# Minibinder mutations against a heme peroxidase

The target is a heme peroxidase from Mycobacteriaceae.

Target sequence: MNSEIEQPGEVARVPGDEYPNSLALCMIDAMYVTGARHLTVENIVARYRAFRAGQGGNADRDGVPELLANIAAVGGPYQWAADIGNRRPTSTAKNAPLRAVALAEIAQQFSALGIATAADLRAVAEDDELSAEVQRVWCAIPGQRSGFSWRYLLMLVQPPSLRVAPPDAETA

Starting binder: DEDEEEELEEMKEYVFKRMEKFKQRAKEANEGGKPKKPKRVQSPKYYDEMKEDFMDEILEYLRERKKKKDEDQ

Folding the sequences together gives this model.
């Protein structure tokens, strides 16, 4: 456990299309954002949230362990595609995996690398050598080789910036 | 019936709107003076490169989908 709690107390004010404390939702978003309309991504996120809420969990705090458990609970990545995601492949190549299958595979790889939470991935992004290794793992997914979705994932996990201080604040 | 052109425009608009939001936050954080450690994701260049990569990848995807449709007909 690395020592710091980043944003206690103000997380409830995060917009519904941002999930800076959920590596799971960020990975889902980044995996589906290409090849689908944006409403499709929003609906997938909503279905994941609903499933997790039905289990008494909070999707907006899910990391890799929770994502893997969710995929297993629905019956595997093909069933996850049917129930939560969709059946779009990662690319137009003949043997491209479904995005749900790729998501399960990359979640397993992140687990093997010790990357569980949004904070873990943010720490990876600050280390050039580790970032290059994890980027290589992510970009090995067919259709993700350009690096767009990796950069997008790193964008999505960023914590909310501090606002410009109110006029009477001392920290301006 | 909504065509691949409409799908691309919706996807592009969604992605670019989010990129600009995060780019603006990065700019404000830098102007606020004290990010703990400025990183690549806090650079405007990061978002410009991501936008270029996005357009290249999406255009490639749409070209390949069109080729498959033409072959299936």
């Amino acid at each position: 456990m690395n020592s710091e709690i980043e944003q206690p107390g103000e997380v409830a004010r995060v917009p519904g299309d941002e999930y800076p404390n959920s590596l799971a939702l960020c990975m889902i978003d980044a995996m589906y954002v290409t090849g689908a309309r944006h409403l499709t991504v929003e609906n997938i996120v909503a279905r994941y949230r609903a499933f997790r809420a039905g289990q008494g969990g909070n999707a907006d705090r899910d990391g890799v362990p929770e994502l893997l458990a969710n995929i297993a609970a629905v019956g595997g990545p093909y069933q996850w595609a049917a129930d939560i995601g969709n059946r779009r492949p990662t690319s137009t190549a003949k043997n491209a995996p479904l995005r749900a299958v790729a998501l399960a595979e990359i979640a397993q790889q992140f687990s093997a690398l010790g990357i569980a939470t949004a904070a873990d991935l943010r720490a990876v992004a600050e280390d050039d050598e580790l970032s290059a290794e994890v980027q290589r793992v992510w970009c090995a997914i067919p259709g993700q080789r350009s690096g767009f979705s990796w950069r997008y994932l790193l964008m999505l996990v960023q914590p909310p910036s501090l606002r410009v201080a109110p006029p009477d604040a001392e920290t301006a | 019936d909504e065509d691949e052109e409409e799908e691309l425009e919706e996807m592009k608009e969604y992605v670019f709107k989010r990129m600009e939001k995060f780019k603006q936050r990065a700019k404000e954080a830098n102007e606020g003076g004290k990010p703990k450690k400025p990183k690549r994701v806090q650079s405007p260049k990061y978002y410009d490169e991501m936008k270029e990569d996005f357009m290249d990848e999406i255009l490639e995807y749409l070209r390949e989908r069109k080729k498959k449709k033409d072959e299936d007909q």

All structures and binding outcomes here are computed predictions, not measurements.

## Design 1: F54->P, E57->F

In the binder's second helix, F54 rests against target F148 and E57 hydrogen-bonds to target S146. Computed against the starting binder, the pair is strongly negative for binding.

P54 still meets target F148, but F57 finds no steady partner, and the binder shifts, losing salt bridges to target E18 and D128. Proline lacks a backbone NH and may distort the helix, though its effect is not isolated. The starting binder remains the incumbent.

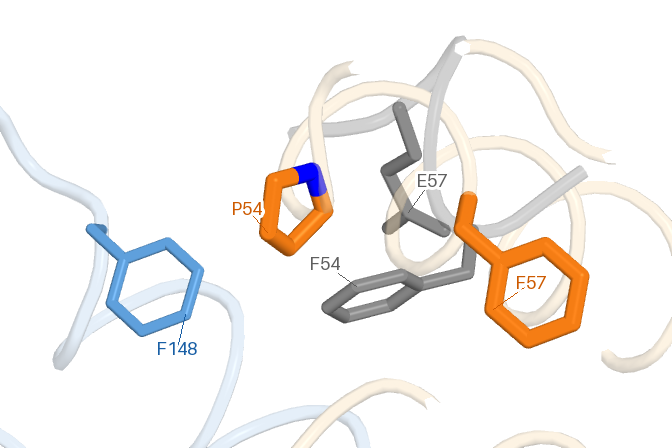
E57->F and F54->P near target F148, with the old binder overlaid on the new pose (old side chains gray, new orange, target blue). Each close-up shows one of several predicted models, with close polar atoms joined by dashes; the text counts only contacts that most of the models share.

## Design 2: Y47->V, E57->P

Binder Y47 lies against target M155, and E57 bonds to target S146. Should these mutations be adopted, the target is predicted to be held far more weakly.

Neither new residue makes steady contact, and the pose moves, breaking the same salt bridges. Another helical proline is a plausible cause, as is valine's shorter reach. Both are dropped.

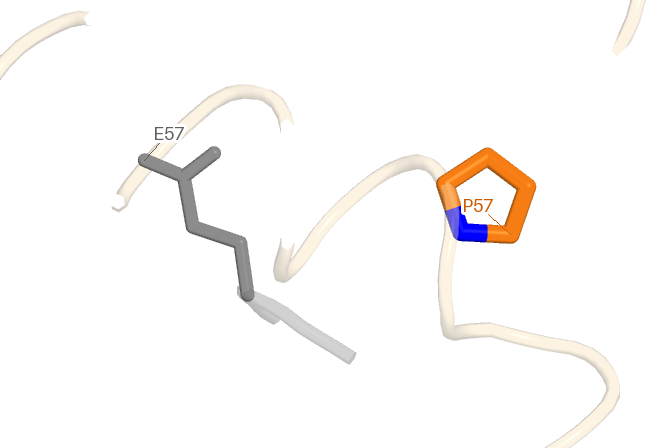
E57->P, with the old binder overlaid on the new pose and no target residue near enough to draw.

## Design 3: Y46->F, D72->E

Binder Y46 leans on target R151 and hydrogen-bonds to its backbone; D72, near the binder's C-terminus, has no steady partner. Due to these mutations, the modelled interaction is reinforced.

F46 gives up the hydrogen bond but touches both target R151 and L154, while E72 stays unengaged. The contacts suggest that this patch suits a nonpolar ring, although neither mutation is tested alone. This design becomes the incumbent.

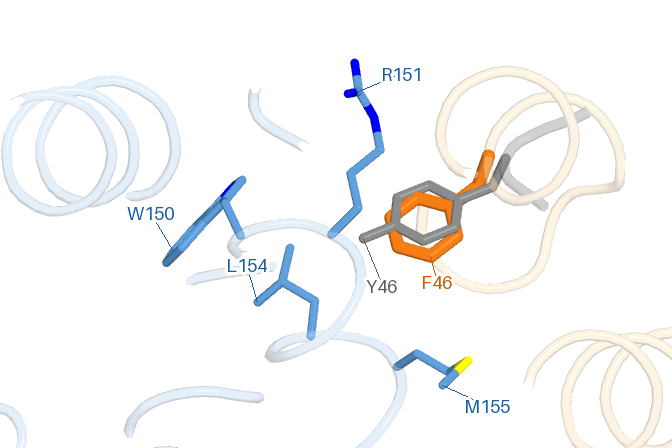
Y46->F beside target W150, R151, L154 and M155.

## Design 4: D53->N, F54->M

Binder D53 touches target S146 and F148 and forms a salt bridge with target R151; its neighbour F54 also meets target F148. If these mutations were made, binding would probably be compromised, according to the model.

Neutral N53 only grazes its former partners, while M54 keeps contact with target F148. The lost charge pair is a likely cost, and methionine's flexibility may add to it. The incumbent stands.

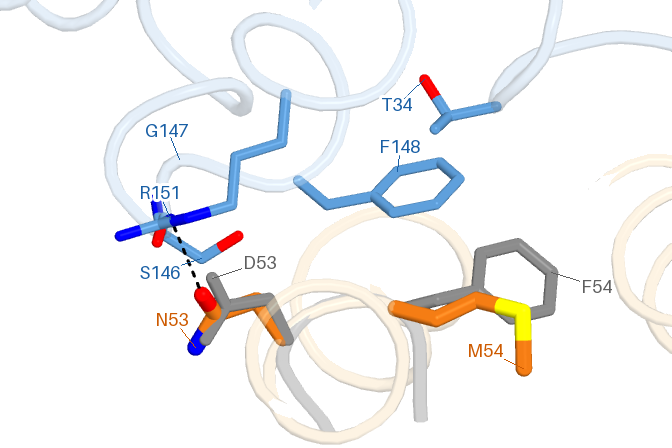
D53->N and F54->M with target T34, S146, G147, F148 and R151.

## Design 5: Y14->F, R18->I, K39->E, D53->M

In the binder's first helix, Y14 skims target D29, V33, E42 and Y152, while R18 pairs with target D29 and hydrogen-bonds to target Y152 and the D17 backbone. Binder loop residue K39 touches target E126, and D53 bridges to target R151. The variant behaves in prediction as a severely compromised binder.

No reliable binding arrangement emerges. Isoleucine cannot reproduce arginine's polar network, E39 puts an acid beside an acid, and M53 cannot form a salt bridge; any of these could contribute. None of the four is kept.

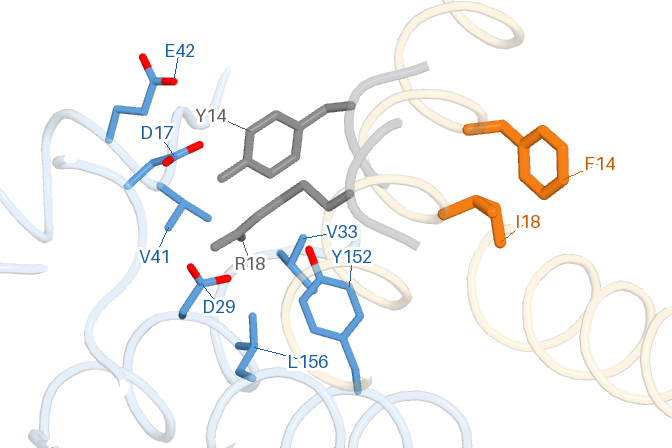
R18->I and Y14->F overlaid on the incumbent's pose, near target D17, D29, V33 and Y152.

## Design 6: R18->E, F46->M

Binder R18 links target D17, D29 and Y152, and F46 covers target R151 and L154. Computed against the incumbent, the outcome is heavily negative for binding.

The binder cannot be placed with confidence. Glutamate probably repels target D29, which would fit a need for arginine here, but the loss of the F46 ring confounds that reading. The incumbent is unchanged.

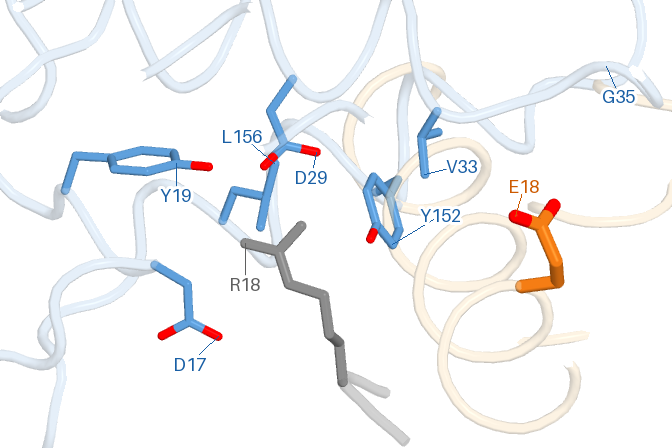
R18->E overlaid on the incumbent's pose, among target D17, Y19, D29 and Y152.

## Design 7: Y47->Q, E64->Q

Binder Y47 contacts target M155, and E64, farther along the second helix, hydrogen-bonds to target T92. Should both glutamines be adopted, the expected hold on the target is much weaker.

The complex is too uncertain to show new contacts. Since glutamine can still hydrogen-bond, losing the ring against target M155 seems the likelier cost, consistent with design 2. Both mutations are discarded.

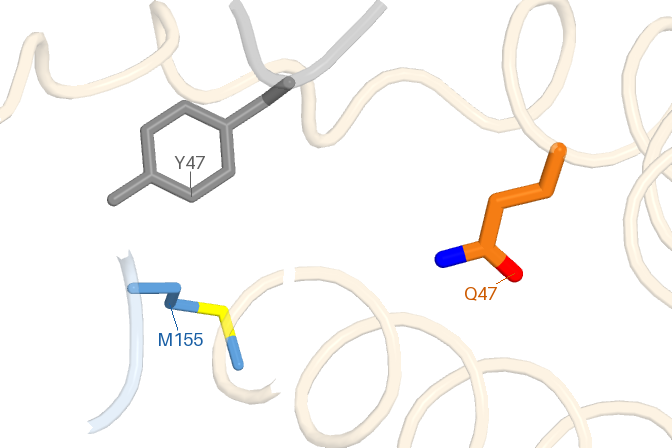
Y47->Q overlaid on the incumbent's pose, beside target M155.

## Design 8: Y14->L, F22->Q

Binder Y14 only brushes the target, whereas F22 nestles against target E18, M155 and L156. Due to this pair, the predicted interaction is undermined.

In a shifted pose, L14 reaches target H38 and V41, but Q22 retains only target M155, and binder K21 loses its bridge to target D17. A polar amide probably covers this largely hydrophobic patch less well than a ring. Neither mutation carries forward.

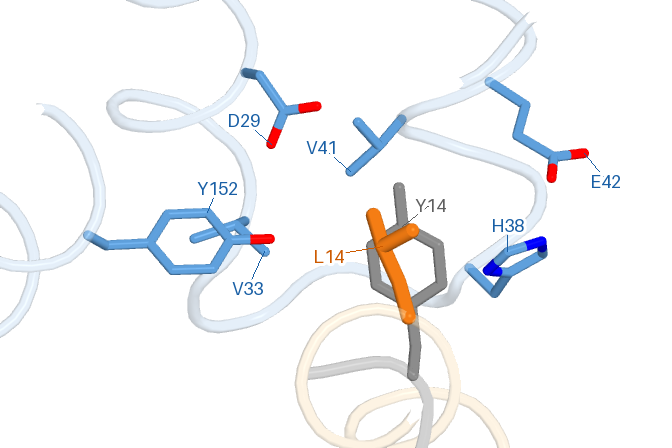
Y14->L with target D29, V33, H38, V41, E42 and Y152.

## Design 9: E49->K, E57->H

Binder E49 forms a salt bridge with target R151; E57 hydrogen-bonds to target S146 and touches target F148. If these mutations were made, binding would be expected to improve.

K49 stays against target R151 without the bridge, H57 now meets target T34, and the binder's R40 backbone gains a hydrogen bond to target E126. These gains may outweigh the lost charge pair, though the contacts do not fully explain the result. This is the new incumbent.

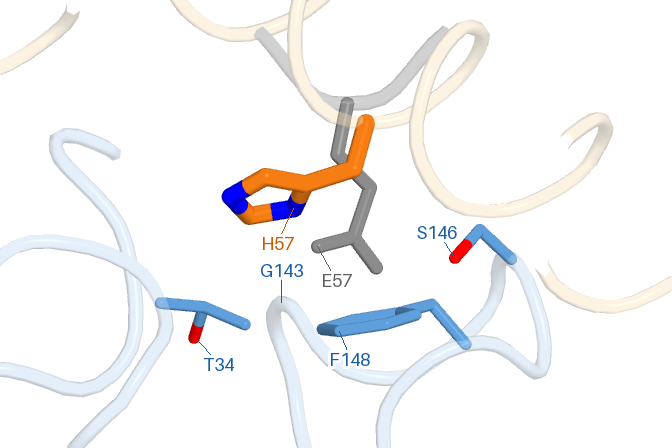
E57->H with target T34, G143, S146 and F148.

## Design 10: E10->D, Y14->F, K21->R, F54->L

Binder E10 and K21 form salt bridges with target R37 and E18, respectively. Y14 now rests on target V33 and H38, and F54 on target F148. The modelled variant behaves as an improved binder.

D10 trades its bridge for packing against target R37 and a hydrogen bond to the target H38 backbone, while binder E6 takes over the charge pairing. R21 spans target D17 and E18, F14 keeps target H38, and L54 keeps target F148. A richer polar network may be responsible, but no single mutation can be credited. All four enter the incumbent.

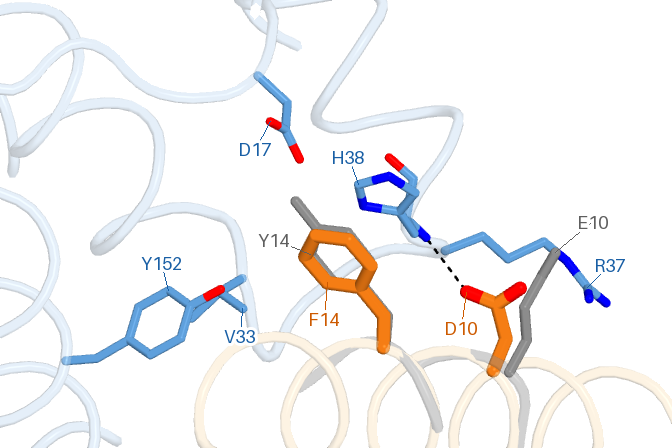
Y14->F and E10->D with target D17, V33, R37, H38 and Y152.

## Design 11: V15->S, M50->V

Binder V15 and M50 converge from separate helices on target F148 and Y152, with M50 also reaching target R151 and M155. Computed against the incumbent, the pair is negative for binding.

S15 loses steady contact, V50 only grazes the patch, and the binder shifts, breaking its bridge to target R88. Both smaller side chains probably underfill the hydrophobic centre. The incumbent stays.

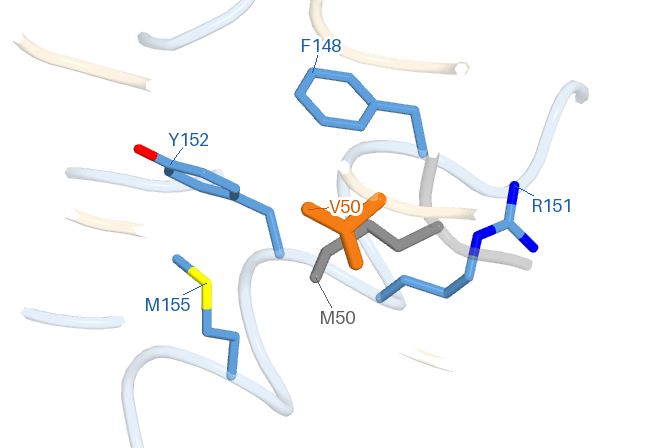
M50->V facing target F148, R151, Y152 and M155.

## Design 12: F22->Y, R25->K, K49->I, M50->R

Binder F22 touches target E18, M155 and L156, while R25 pairs with target E18 and touches target P160. K49 sits by target R151, and M50 fills the hydrophobic centre. Should this set be adopted, the target is predicted to be held far more loosely.

No trustworthy pose results. R50 is a natural suspect, since it would bury positive charge beside target R151, but the other mutations may contribute. All are set aside.

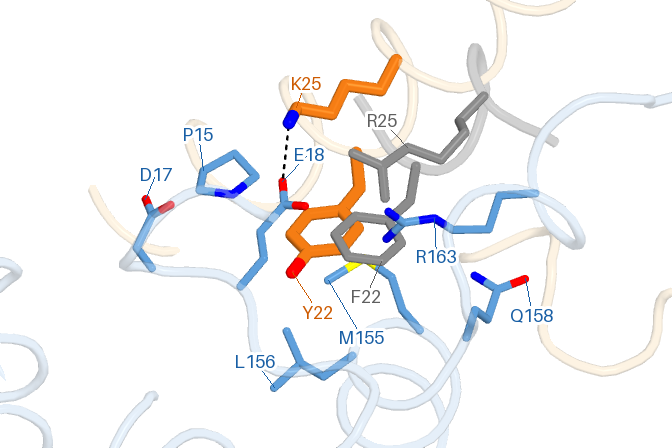
F22->Y and R25->K overlaid on the incumbent's pose, near target D17, E18, M155 and L156.

## Design 13: E6->L, M11->S, A29->S, L54->R

Binder E6 pairs with target R37, and L54 contacts target F148. M11 lightly touches target V33, T34 and A36, as A29 does target S161. If these mutations were made, predicted binding would be badly compromised.

The model settles on no dependable arrangement. Removing a salt bridge and putting charge at a nonpolar contact are both plausible costs, which cannot be separated here. The incumbent holds.

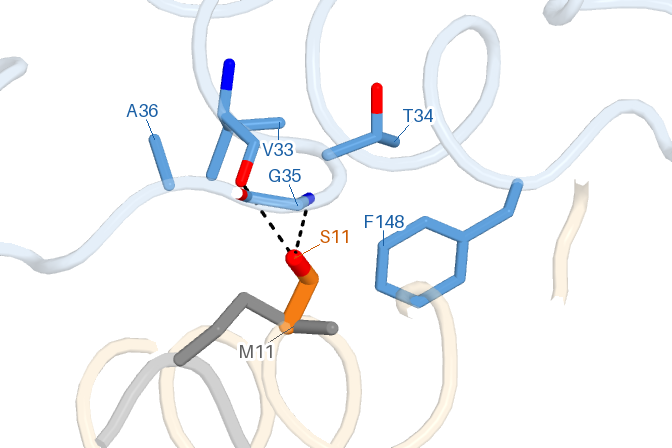
M11->S overlaid on the incumbent's pose, with target V33, T34, G35, A36 and F148.

## Design 14: V15->S, A29->L

Binder V15 sits against target F148 and Y152, while A29 just reaches target S161. The variant behaves computationally as a much poorer binder.

Its placement is too uncertain to read. Both designs containing S15 lose ground, suggesting that these aromatics prefer a nonpolar partner; the bulkier L29 may add crowding. Neither mutation is retained.

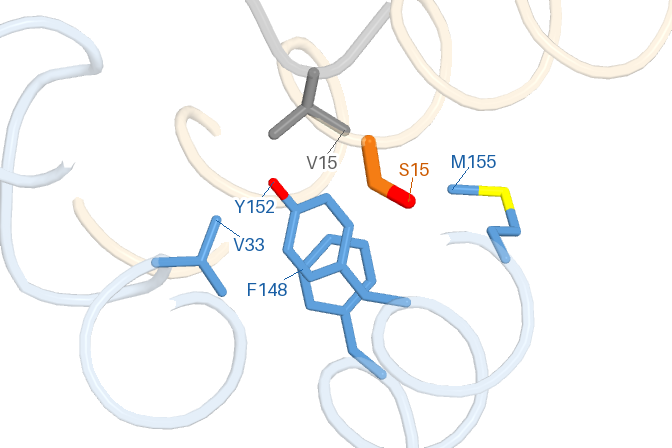
V15->S overlaid on the incumbent's pose, with target V33, F148, Y152 and M155.

## Design 15: E20->G, K49->E

Binder E20 has no steady target partner, and K49 lies near the like-charged target R151. With these mutations, the computed interaction is essentially undisturbed.

G20 remains unengaged, and E49 restores the salt bridge. Either that bridge is worth little, or glycine's cost to the helix offsets it. The first reading would point to H57 as the useful mutation in design 9. The incumbent is kept.

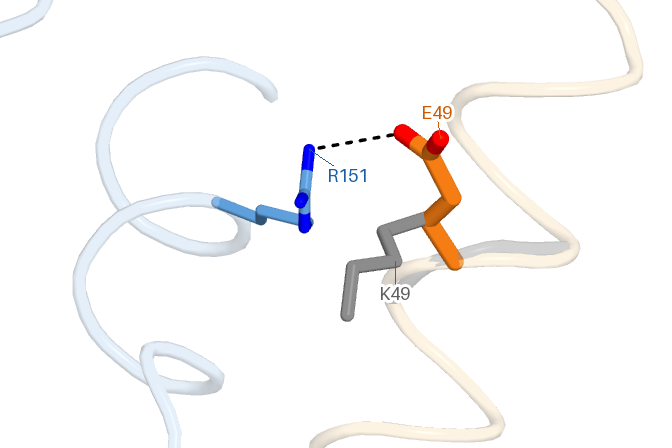
K49->E beside target R151.

## What the predictions favor

Design 10 is the best overall, with a confidently modelled interface and far better predicted binding than the start. It carries E10->D, Y14->F, K21->R, Y46->F, E49->K, F54->L and E57->H.

Final binder: DEDEEEELEDMKEFVFKRMERFKQRAKEANEGGKPKKPKRVQSPKFYDKMKEDLMDHILEYLRERKKKKDEEQ

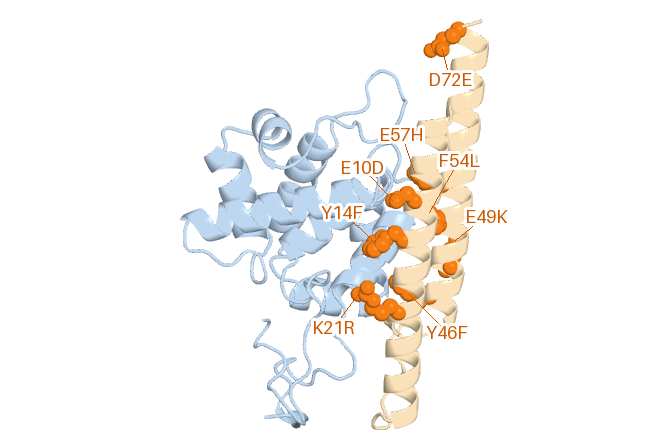
The final complex, with the target pale blue, the binder pale orange and side chains that differ from the start as orange spheres.

Because every design combines mutations, preferences at single positions are inferences. The predictions favor hydrophobic coverage of target F148, Y152, L154, M155 and L156, supplied by nonpolar binder residues V15, M50 and L54 and by rings at binder positions 22, 46 and 47.

Around that centre, they favor complementary charges: binder R18 against target D29, R21 and R25 at the acidic target D17–E18 loop, E6 and E7 against target R37 and R88, and D53 against target R151. Binder position 49 appears to accept either charge, and histidine suits position 57.

They disfavor proline in the second helix, replacing binder R18, neutralizing binder D53, and putting small, polar or charged side chains on the hydrophobic centre.